Researcher: I have a target and a starting binder. The target is an Imm26 family immunity protein from Amycolatopsis sp. CA-230715, possibly one domain of a longer chain.

Target sequence: MPGLVVLVPREIGVYNVARLSNDVSVEFYDLTVTEIRPVSEVEIREAIMLFKISVNKRALKSGSWPVVGKLPLTDEEKTVKDILFTQDSLSGKISKYIYDPVTKQSLESPATAEEVADLEAVAVWDPTHVEERLRDHYAGRRNKWVEHFRPK

Starting binder, a 73-residue minibinder: NNSLEESIKKIRKIAEHLYDMYKEGKSEEELLEEIEFLKMQYGNNERIMKFLEELQRKIKEEGPEIIAFVLGN

Folding the sequences together gives this model.
């Protein structure tokens, strides 16, 4: 459900704030809390977004990512497209991938590695790999899954 | 029907890739890690996901040699 605000365990008793965006993606913020509590709109609006990716919703259903509130999407936010890339694992061909949450349709176009270097790959992340990614980020470590996805 | 055919073609290519890794001597850990990566890459394709989950389970239960039996000629 778009707009749900969830806490993502990073370390024991330490959480990052995330928010369900469109019907596909989740936004993960540089916003840490040390207790399970509601998170204000101001805190979210002022936070820097670390990354925006699709995640297996098992973490929400199991409760391992607690829901602590809802910040409904604005009309503008509902129209924001996801700009990603794909790379065929056999041919190596790279495409820019644009998902439109209004039409629920995607477009692909050929691209170079340089053009997509800063984009996320089309993927559905396992929640435990997201938690590891967050830990690696704050430790200054390279995340192995981010490295696996890097355009080649 | 067209979507089924495309998924089957992709499964065959994924199987060839994993079999090649096995023939090159990749360890069980390396093979399982690649399968985890592929599950994320194809997480929106239910048929590919079921194939990968079943293969991952078999490797964990029976060892990587099952790849030669299941995916080999």
């Amino acid at each position: 459900m778009p707009g749900l605000v969830v806490l993502v365990p990073r370390e024991i008793g330490v959480y990052n704030v995330a928010r369900l965006s469109n019907d596909v993606s989740v936004e993960f913020y540089d916003l840490t809390v040390t207790e399970i509590r509601p998170v204000s709109e101001v805190e979210i609006r002022e936070a820097i977004m670390l990354f925006k990716i699709s995640v297996n919703k098992r973490a929400l259903k199991s409760g391992s990512w607690p829901v602590v509130g809802k910040l409904p999407l604005t009309d503008e936010e509902k129209t924001v497209k996801d700009i990603l890339f794909t790379q065929d694992s056999l041919s190596g061909k790279i495409s820019k991938y644009i998902y439109d949450p209004v039409t629920k349709q995607s477009l692909e176009s050929p691209a170079t590695a340089e053009e997509v270097a800063d984009l996320e790959a089309v993927a559905v992340w396992d929640p435990t790999h997201v938690e590891e990614r967050l830990r690696d980020h704050y430790a200054g470590r390279r995340n192995k899954w981010v490295e696996h996805f890097r355009p080649k | 029907n067209n979507s089924l055919e495309e998924s089957i073609k992709k499964i065959r290519k994924i199987a060839e890739h994993l079999y090649d890794m096995y023939k090159e001597g990749k360890s069980e850990e390396e093979l399982l890690e690649e399968i985890e990566f592929l599950k994320m890459q194809y997480g929106n394709n239910e048929r590919i996901m079921k194939f990968l989950e079943e293969l991952q389970r078999k490797i964990k239960e029976e060892g990587p040699e099952i790849i030669a039996f299941v995916l080999g000629n």

Which parts of the two proteins meet?

Modeller: Mostly helix 2 of the binder, with help from helix 1. On the target, the site combines a helical surface (H129, K144, W145, H148, F149) with D88 on a strand and the loop residues L90, V124 and W125. Binder F37 packs against W145, H148 and F149. Binder M40 packs on V124, W125, H129, W145 and F149, and its backbone hydrogen-bonds to the backbone of V124. Around them, binder K10 forms a salt bridge with D88, K13 packs on L90, E33 forms a salt bridge with K144 and packs on W145, and E36 hydrogen-bonds to H129 and packs on W145. Every structure and every binding outcome we discuss is a computer prediction, not a laboratory measurement.

Researcher: The starting binder is the incumbent, then. Trial 1 combines E34N and Q41Y, both in helix 2. Does predicted binding to the target drop?

Modeller: Yes, it is predicted to drop. E34 only grazes target H148, and N34 has no lasting contact. Q41 makes light contacts around Q87, S89 and F149; Y41 packs on those three and its side chain hydrogen-bonds to the backbone of Q87 and D88. Binder Y42 also gains a hydrogen bond to S89. The added contacts don't explain the poorer result, and the pair can't be separated. The incumbent stays.

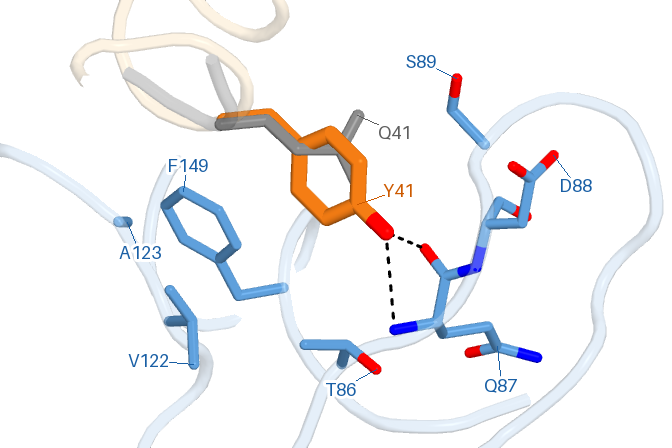
Close-up of Q41Y near target Q87, D88, S89 and F149, with the old side chain gray, the new one orange and the target's residues blue. Dashes in these pictures mark polar contacts in a single prediction; the text goes by what most predictions agree on, which may be fewer bonds.

Researcher: Trial 2 is M40I, alone, in the middle of the helix 2 contact surface. Would you expect it to destabilise the complex?

Modeller: Yes, the complex is likely destabilised, and by a large margin. M40 touches five target residues, but the model can't place the I40 variant reliably, so its new contacts can't be read. Isoleucine is also hydrophobic, so the likelier problem is its different shape, branched close to the backbone. The incumbent stays.

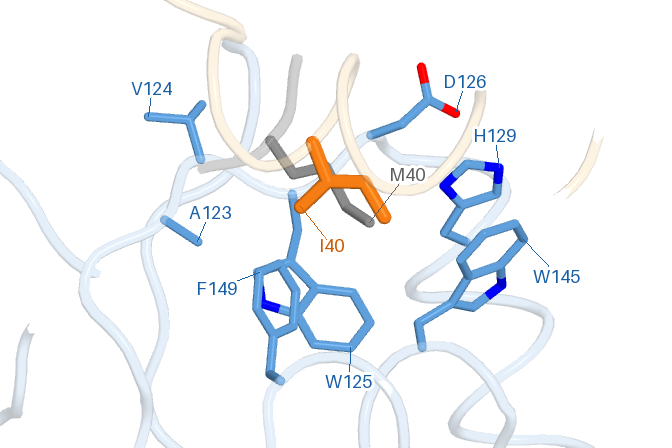
Close-up of M40I near target V124, W125, H129, W145 and F149.

Researcher: Trial 3 pairs F37K with M40K. Would ordering it give me a better binder than I have now?

Modeller: No, a much worse one, by prediction. Both original side chains pack on W145 and F149, and the model finds no dependable placement with two lysines there. A plausible reason is that two positive charges suit this largely aromatic surface poorly. The trial can't say which lysine matters more. The incumbent stays.

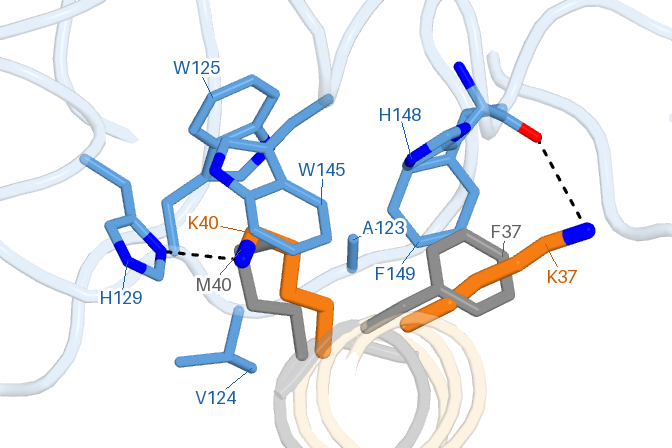
Close-up of F37K and M40K near target V124, W125, H129, W145, H148 and F149.

Researcher: Trial 4 is F37L with K39Y, again in helix 2. Is predicted binding lost?

Modeller: Yes, it declines heavily in the prediction. F37 packs on W145, H148 and F149, while K39 merely brushes V124. The variant has no trustworthy pose, so neither new side chain's contacts can be described. Leucine is hydrophobic but lacks an aromatic ring, which may contribute; K39Y could equally be involved. The incumbent stays.

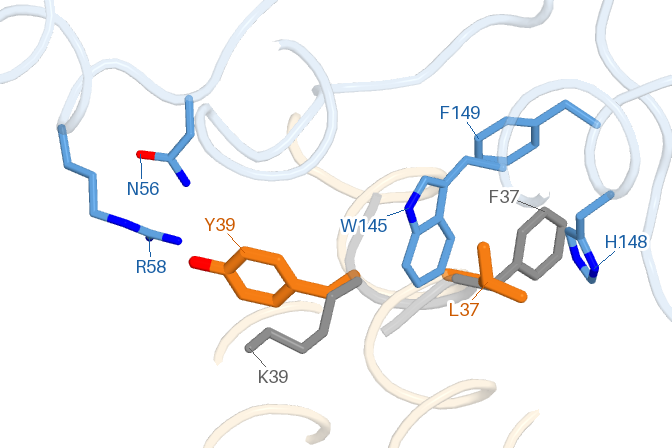
Close-up of F37L and K39Y near target W145, H148 and F149.

Researcher: Trial 5 moves to the loop after helix 2, with N44I. Does it make the binder stick better to the target?

Modeller: No, predicted binding stays roughly where it was. N44 has only a slight contact with V124, and I44 has the same. Nearby, binder E36 now packs on H129 but also sits close to D126, a residue of like charge. The hydrophobic side chain probably adds little because it gains no real packing. The incumbent stays.

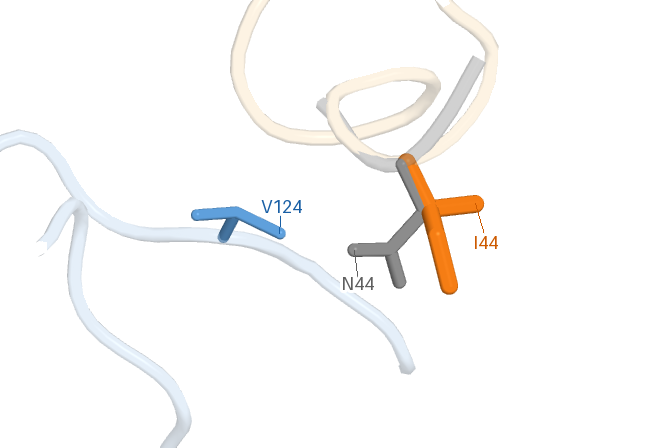
Close-up of N44I near target V124.

Researcher: Trial 6 is E36S, in helix 2. Judge the variant: does predicted binding drop?

Modeller: No, it is expected to hold steady. E36 hydrogen-bonds to H129 and packs on W145. S36 loses the hydrogen bond but keeps the packing, which may be why little changes. The incumbent stays.

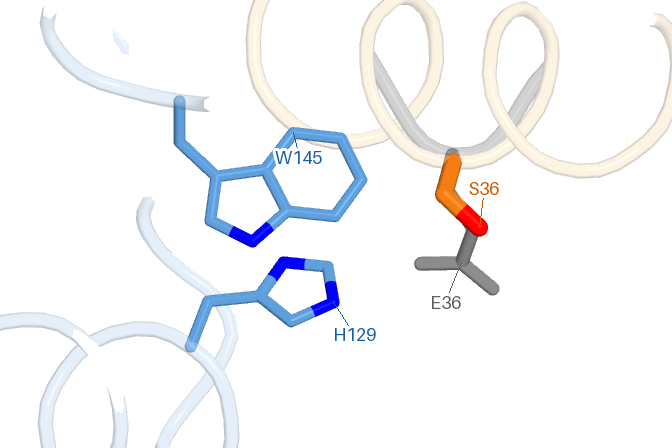
Close-up of E36S near target H129 and W145.

Researcher: Trial 7 returns to the loop with N44F. Would you expect it to destabilise the complex?

Modeller: No, the complex is likely stabilised. Where N44 just touches V124, F44 packs on V24, V122 and V124. A large hydrophobic ring plausibly suits a patch of three valines. The changes around E36 match those with N44I: packing on H129, and closeness to D126. Since N44F is the only mutation here, the predicted gain belongs to it. It is carried forward, and the design with F44 becomes the incumbent.

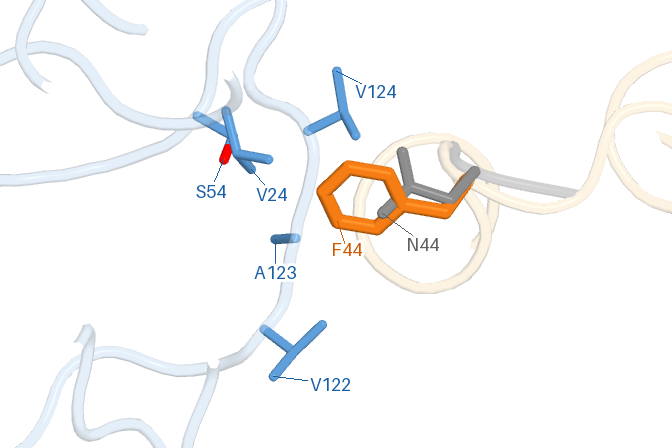
Close-up of N44F near target V24, V122 and V124.

Researcher: Trial 8 adds E34R and M40Q to that design. Would ordering it give me a better binder than I have now?

Modeller: No, a much worse binder is predicted. In this incumbent E34 hydrogen-bonds to H148; R34 loses that and only skims S89. Q40 keeps the backbone hydrogen bond to V124 and adds hydrogen bonds to H129 and to the backbone of D126, but no longer packs on W145. Binder E33 and F37 also lose their packing on W145, and E36 its hydrogen bond to H129. The weakened packing around W145 is a reasonable explanation, though the two mutations can't be told apart. The incumbent stays.

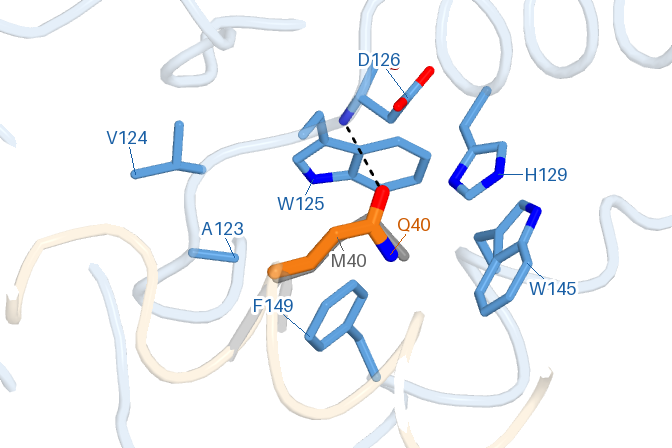
Close-up of M40Q near target V124, W125, D126, H129, W145 and F149.

Researcher: Trial 9 is E33F with Q41K, both in helix 2. Is predicted binding lost?

Modeller: No, it is predicted to be gained. E33 has a salt bridge with K144 and packs on W145. F33 gives up the salt bridge and packs on K144, W145 and H148. K41 keeps what Q41 has: side-chain hydrogen bonds to the backbone of Q87 and to S89. Binder K10 loses its salt bridge with D88. The wider aromatic packing by F33 may outweigh the lost charge pairs, but the trial doesn't isolate it. Both mutations are carried forward with F44 into a new incumbent.

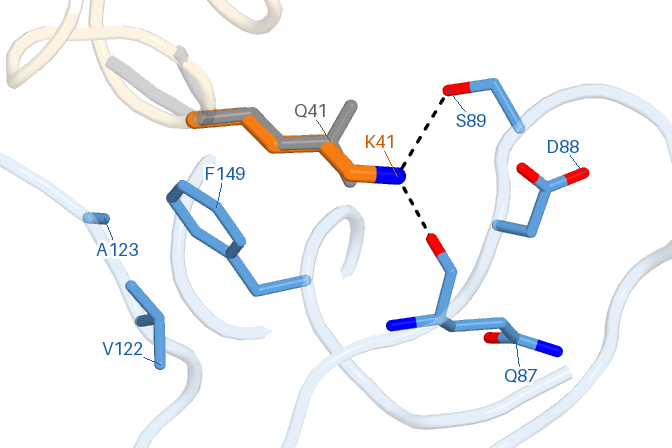
Close-up of Q41K near target Q87, D88 and S89.

Researcher: Trial 10 is F33E, restoring the starting residue, with F44R. Does it make the binder stick better?

Modeller: No, it makes predicted binding worse. E33 regains the salt bridge with K144 and still packs on K144 and W145, but loses H148. F44 packs on V24, S54, V122 and V124; R44 keeps only V122 and hydrogen-bonds to S54 and Y97. Exchanging hydrophobic rings for charged side chains probably costs more packing than the polar contacts repay. The shares of the two are unknown. The incumbent stays.

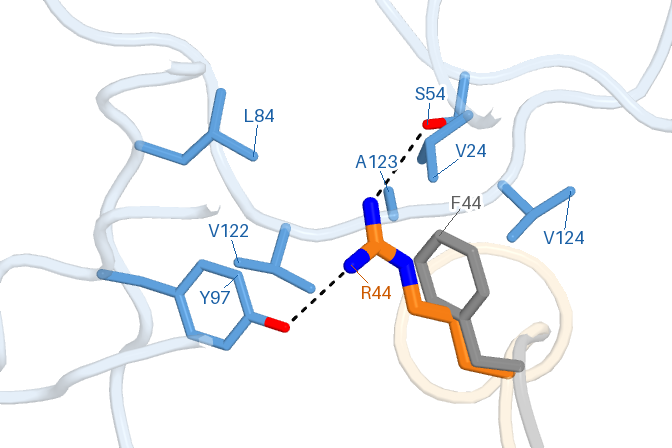
Close-up of F44R near target V24, S54, Y97, V122 and V124.

Researcher: Trial 11 is K23Q in helix 1 with I66V in helix 4. Judge the variant: does predicted binding drop?

Modeller: No, it is predicted to hold steady. Neither position has a lasting target contact before or after, which fits the lack of change. The incumbent stays.

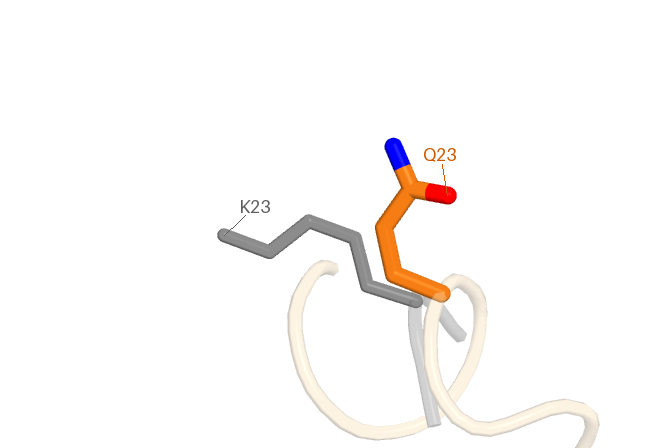
Close-up of K23Q, with no target residue close enough to be drawn.

Researcher: Trial 12 is E36F with K41R. Would you expect it to destabilise the complex?

Modeller: Yes, a large destabilisation is likely. F36 still packs on H129 and W145, and is no longer a like charge beside D126, but it loses E36's hydrogen bond to H129. R41 keeps K41's hydrogen bonds to S89 and the backbone of Q87. Binder F37 stops packing on W145. That loss may contribute, but the contacts don't account for the size of the drop or assign it to one mutation. The incumbent stays.

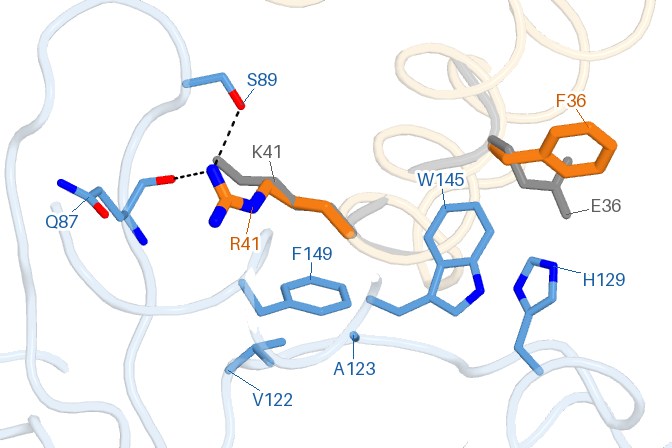
Close-up of E36F and K41R near target Q87, S89, H129 and W145.

Researcher: Trial 13 is F37N with M40L. Would ordering it give me a better binder?

Modeller: No, a far worse one is predicted. F37 and M40 hold the same central contacts as in the starting design, and the variant can't be placed with confidence. Asparagine is polar, a doubtful match for W145 and F149, but M40L changes at the same time, so the blame stays shared. The incumbent stays.

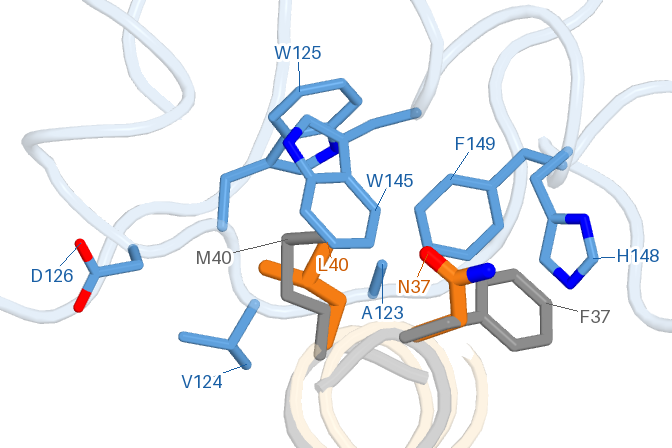
Close-up of F37N and M40L, laid onto the earlier design's pose, near target V124, W125, H129, W145, H148 and F149.

Researcher: Trial 14 is M49V with I59V, both in helix 3. Is predicted binding lost?

Modeller: No, it is predicted to be gained. Neither position has a steady target contact before or after, so the contacts don't explain the improvement. Any effect would have to be indirect, and the two valines can't be separated. Both are carried forward, joining F33, K41 and F44 in the new incumbent.

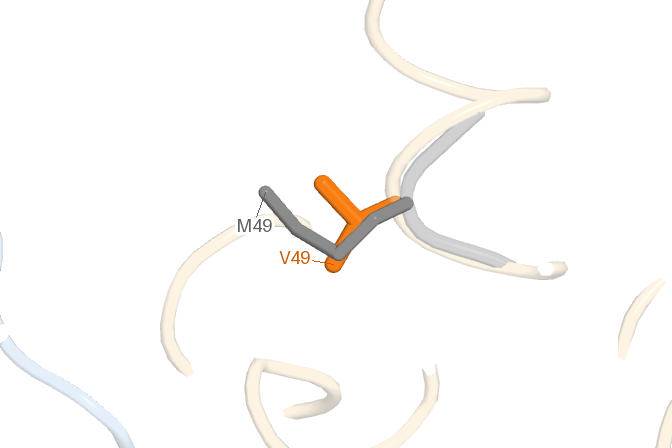
Close-up of M49V, with no target residue close enough to be drawn.

Researcher: Trial 15 is E16D in helix 1 with E36Y in helix 2. Does it make the binder stick better?

Modeller: No, predicted binding gets worse. E16 grazes L90, and D16 has no steady contact. Y36 packs on H129 and W145 as E36 does, without the like charge near D126 but also without the hydrogen bond to H129. Elsewhere, K13 loses its salt bridge with D88 and F44 its packing on S54, while Y42 gains a hydrogen bond to S89. The lost polar contacts may outweigh the gain, with no way to divide the effect. The incumbent stays.

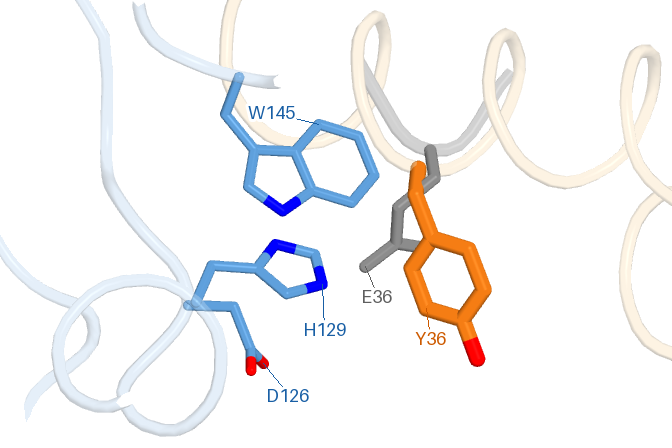
Close-up of E36Y near target D126, H129 and W145.

Researcher: Trial 16 is K13R in helix 1 with F37A in helix 2. Judge the variant: does predicted binding drop?

Modeller: No, it is predicted to hold steady. R13 keeps K13's positive charge, its salt bridge with D88 and its packing on L90. A37, though much smaller, still packs on W145, H148 and F149. Those retained contacts fit the unchanged outcome. The incumbent stays.

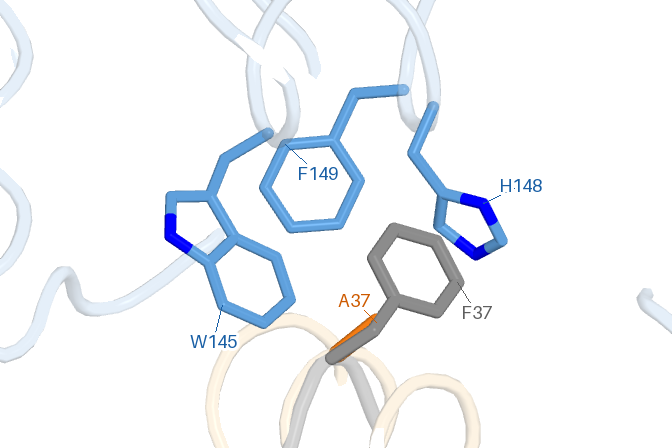
Close-up of F37A near target W145, H148 and F149.

Researcher: So which design is best overall?

Modeller: The one from trial 14, carrying E33F, Q41K, N44F, M49V and I59V. It is predicted to bind far better than the starting design.

Final binder sequence: NNSLEESIKKIRKIAEHLYDMYKEGKSEEELLFEIEFLKMKYGFNERIVKFLEELQRKVKEEGPEIIAFVLGN

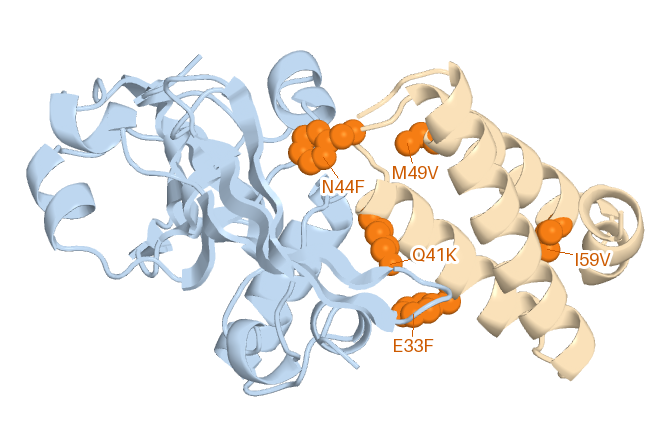
The whole final complex, with the target pale blue, the binder pale orange and the side chains that differ from the start shown as orange spheres.

Researcher: What does this target want from a binder?

Modeller: The predictions favor a hydrophobic centre with polar contacts at its edge. At position 40, keep methionine against V124, W125, H129, W145 and F149: isoleucine alone is predicted to be very harmful, and the trials with lysine, glutamine or leucine also fail badly, though each has a partner mutation. At 44, a large aromatic suits V24, V122 and V124; isoleucine adds nothing, and arginine appears only in a losing pair. At 33, phenylalanine over K144, W145 and H148 looks favorable, but it is always tested with another change.

Position 37 needs more caution. Phenylalanine packs well on W145, H148 and F149, yet alanine is tolerated alongside K13R. The losses with lysine, leucine or asparagine therefore can't be pinned on the missing ring.

At the edge, a positive charge at 13 suits D88, and lysine at 41 can hydrogen-bond to S89 and the backbone of Q87. At 34, glutamate can reach H148. At 36, glutamate can bond to H129 despite D126 nearby; serine matches it in the starting design, while phenylalanine and tyrosine appear only in losing pairs. Avoid trading central packing for extra hydrogen bonds, and don't assume that positions away from the target are neutral: the helix 3 valines come with a predicted gain that the contacts leave unexplained.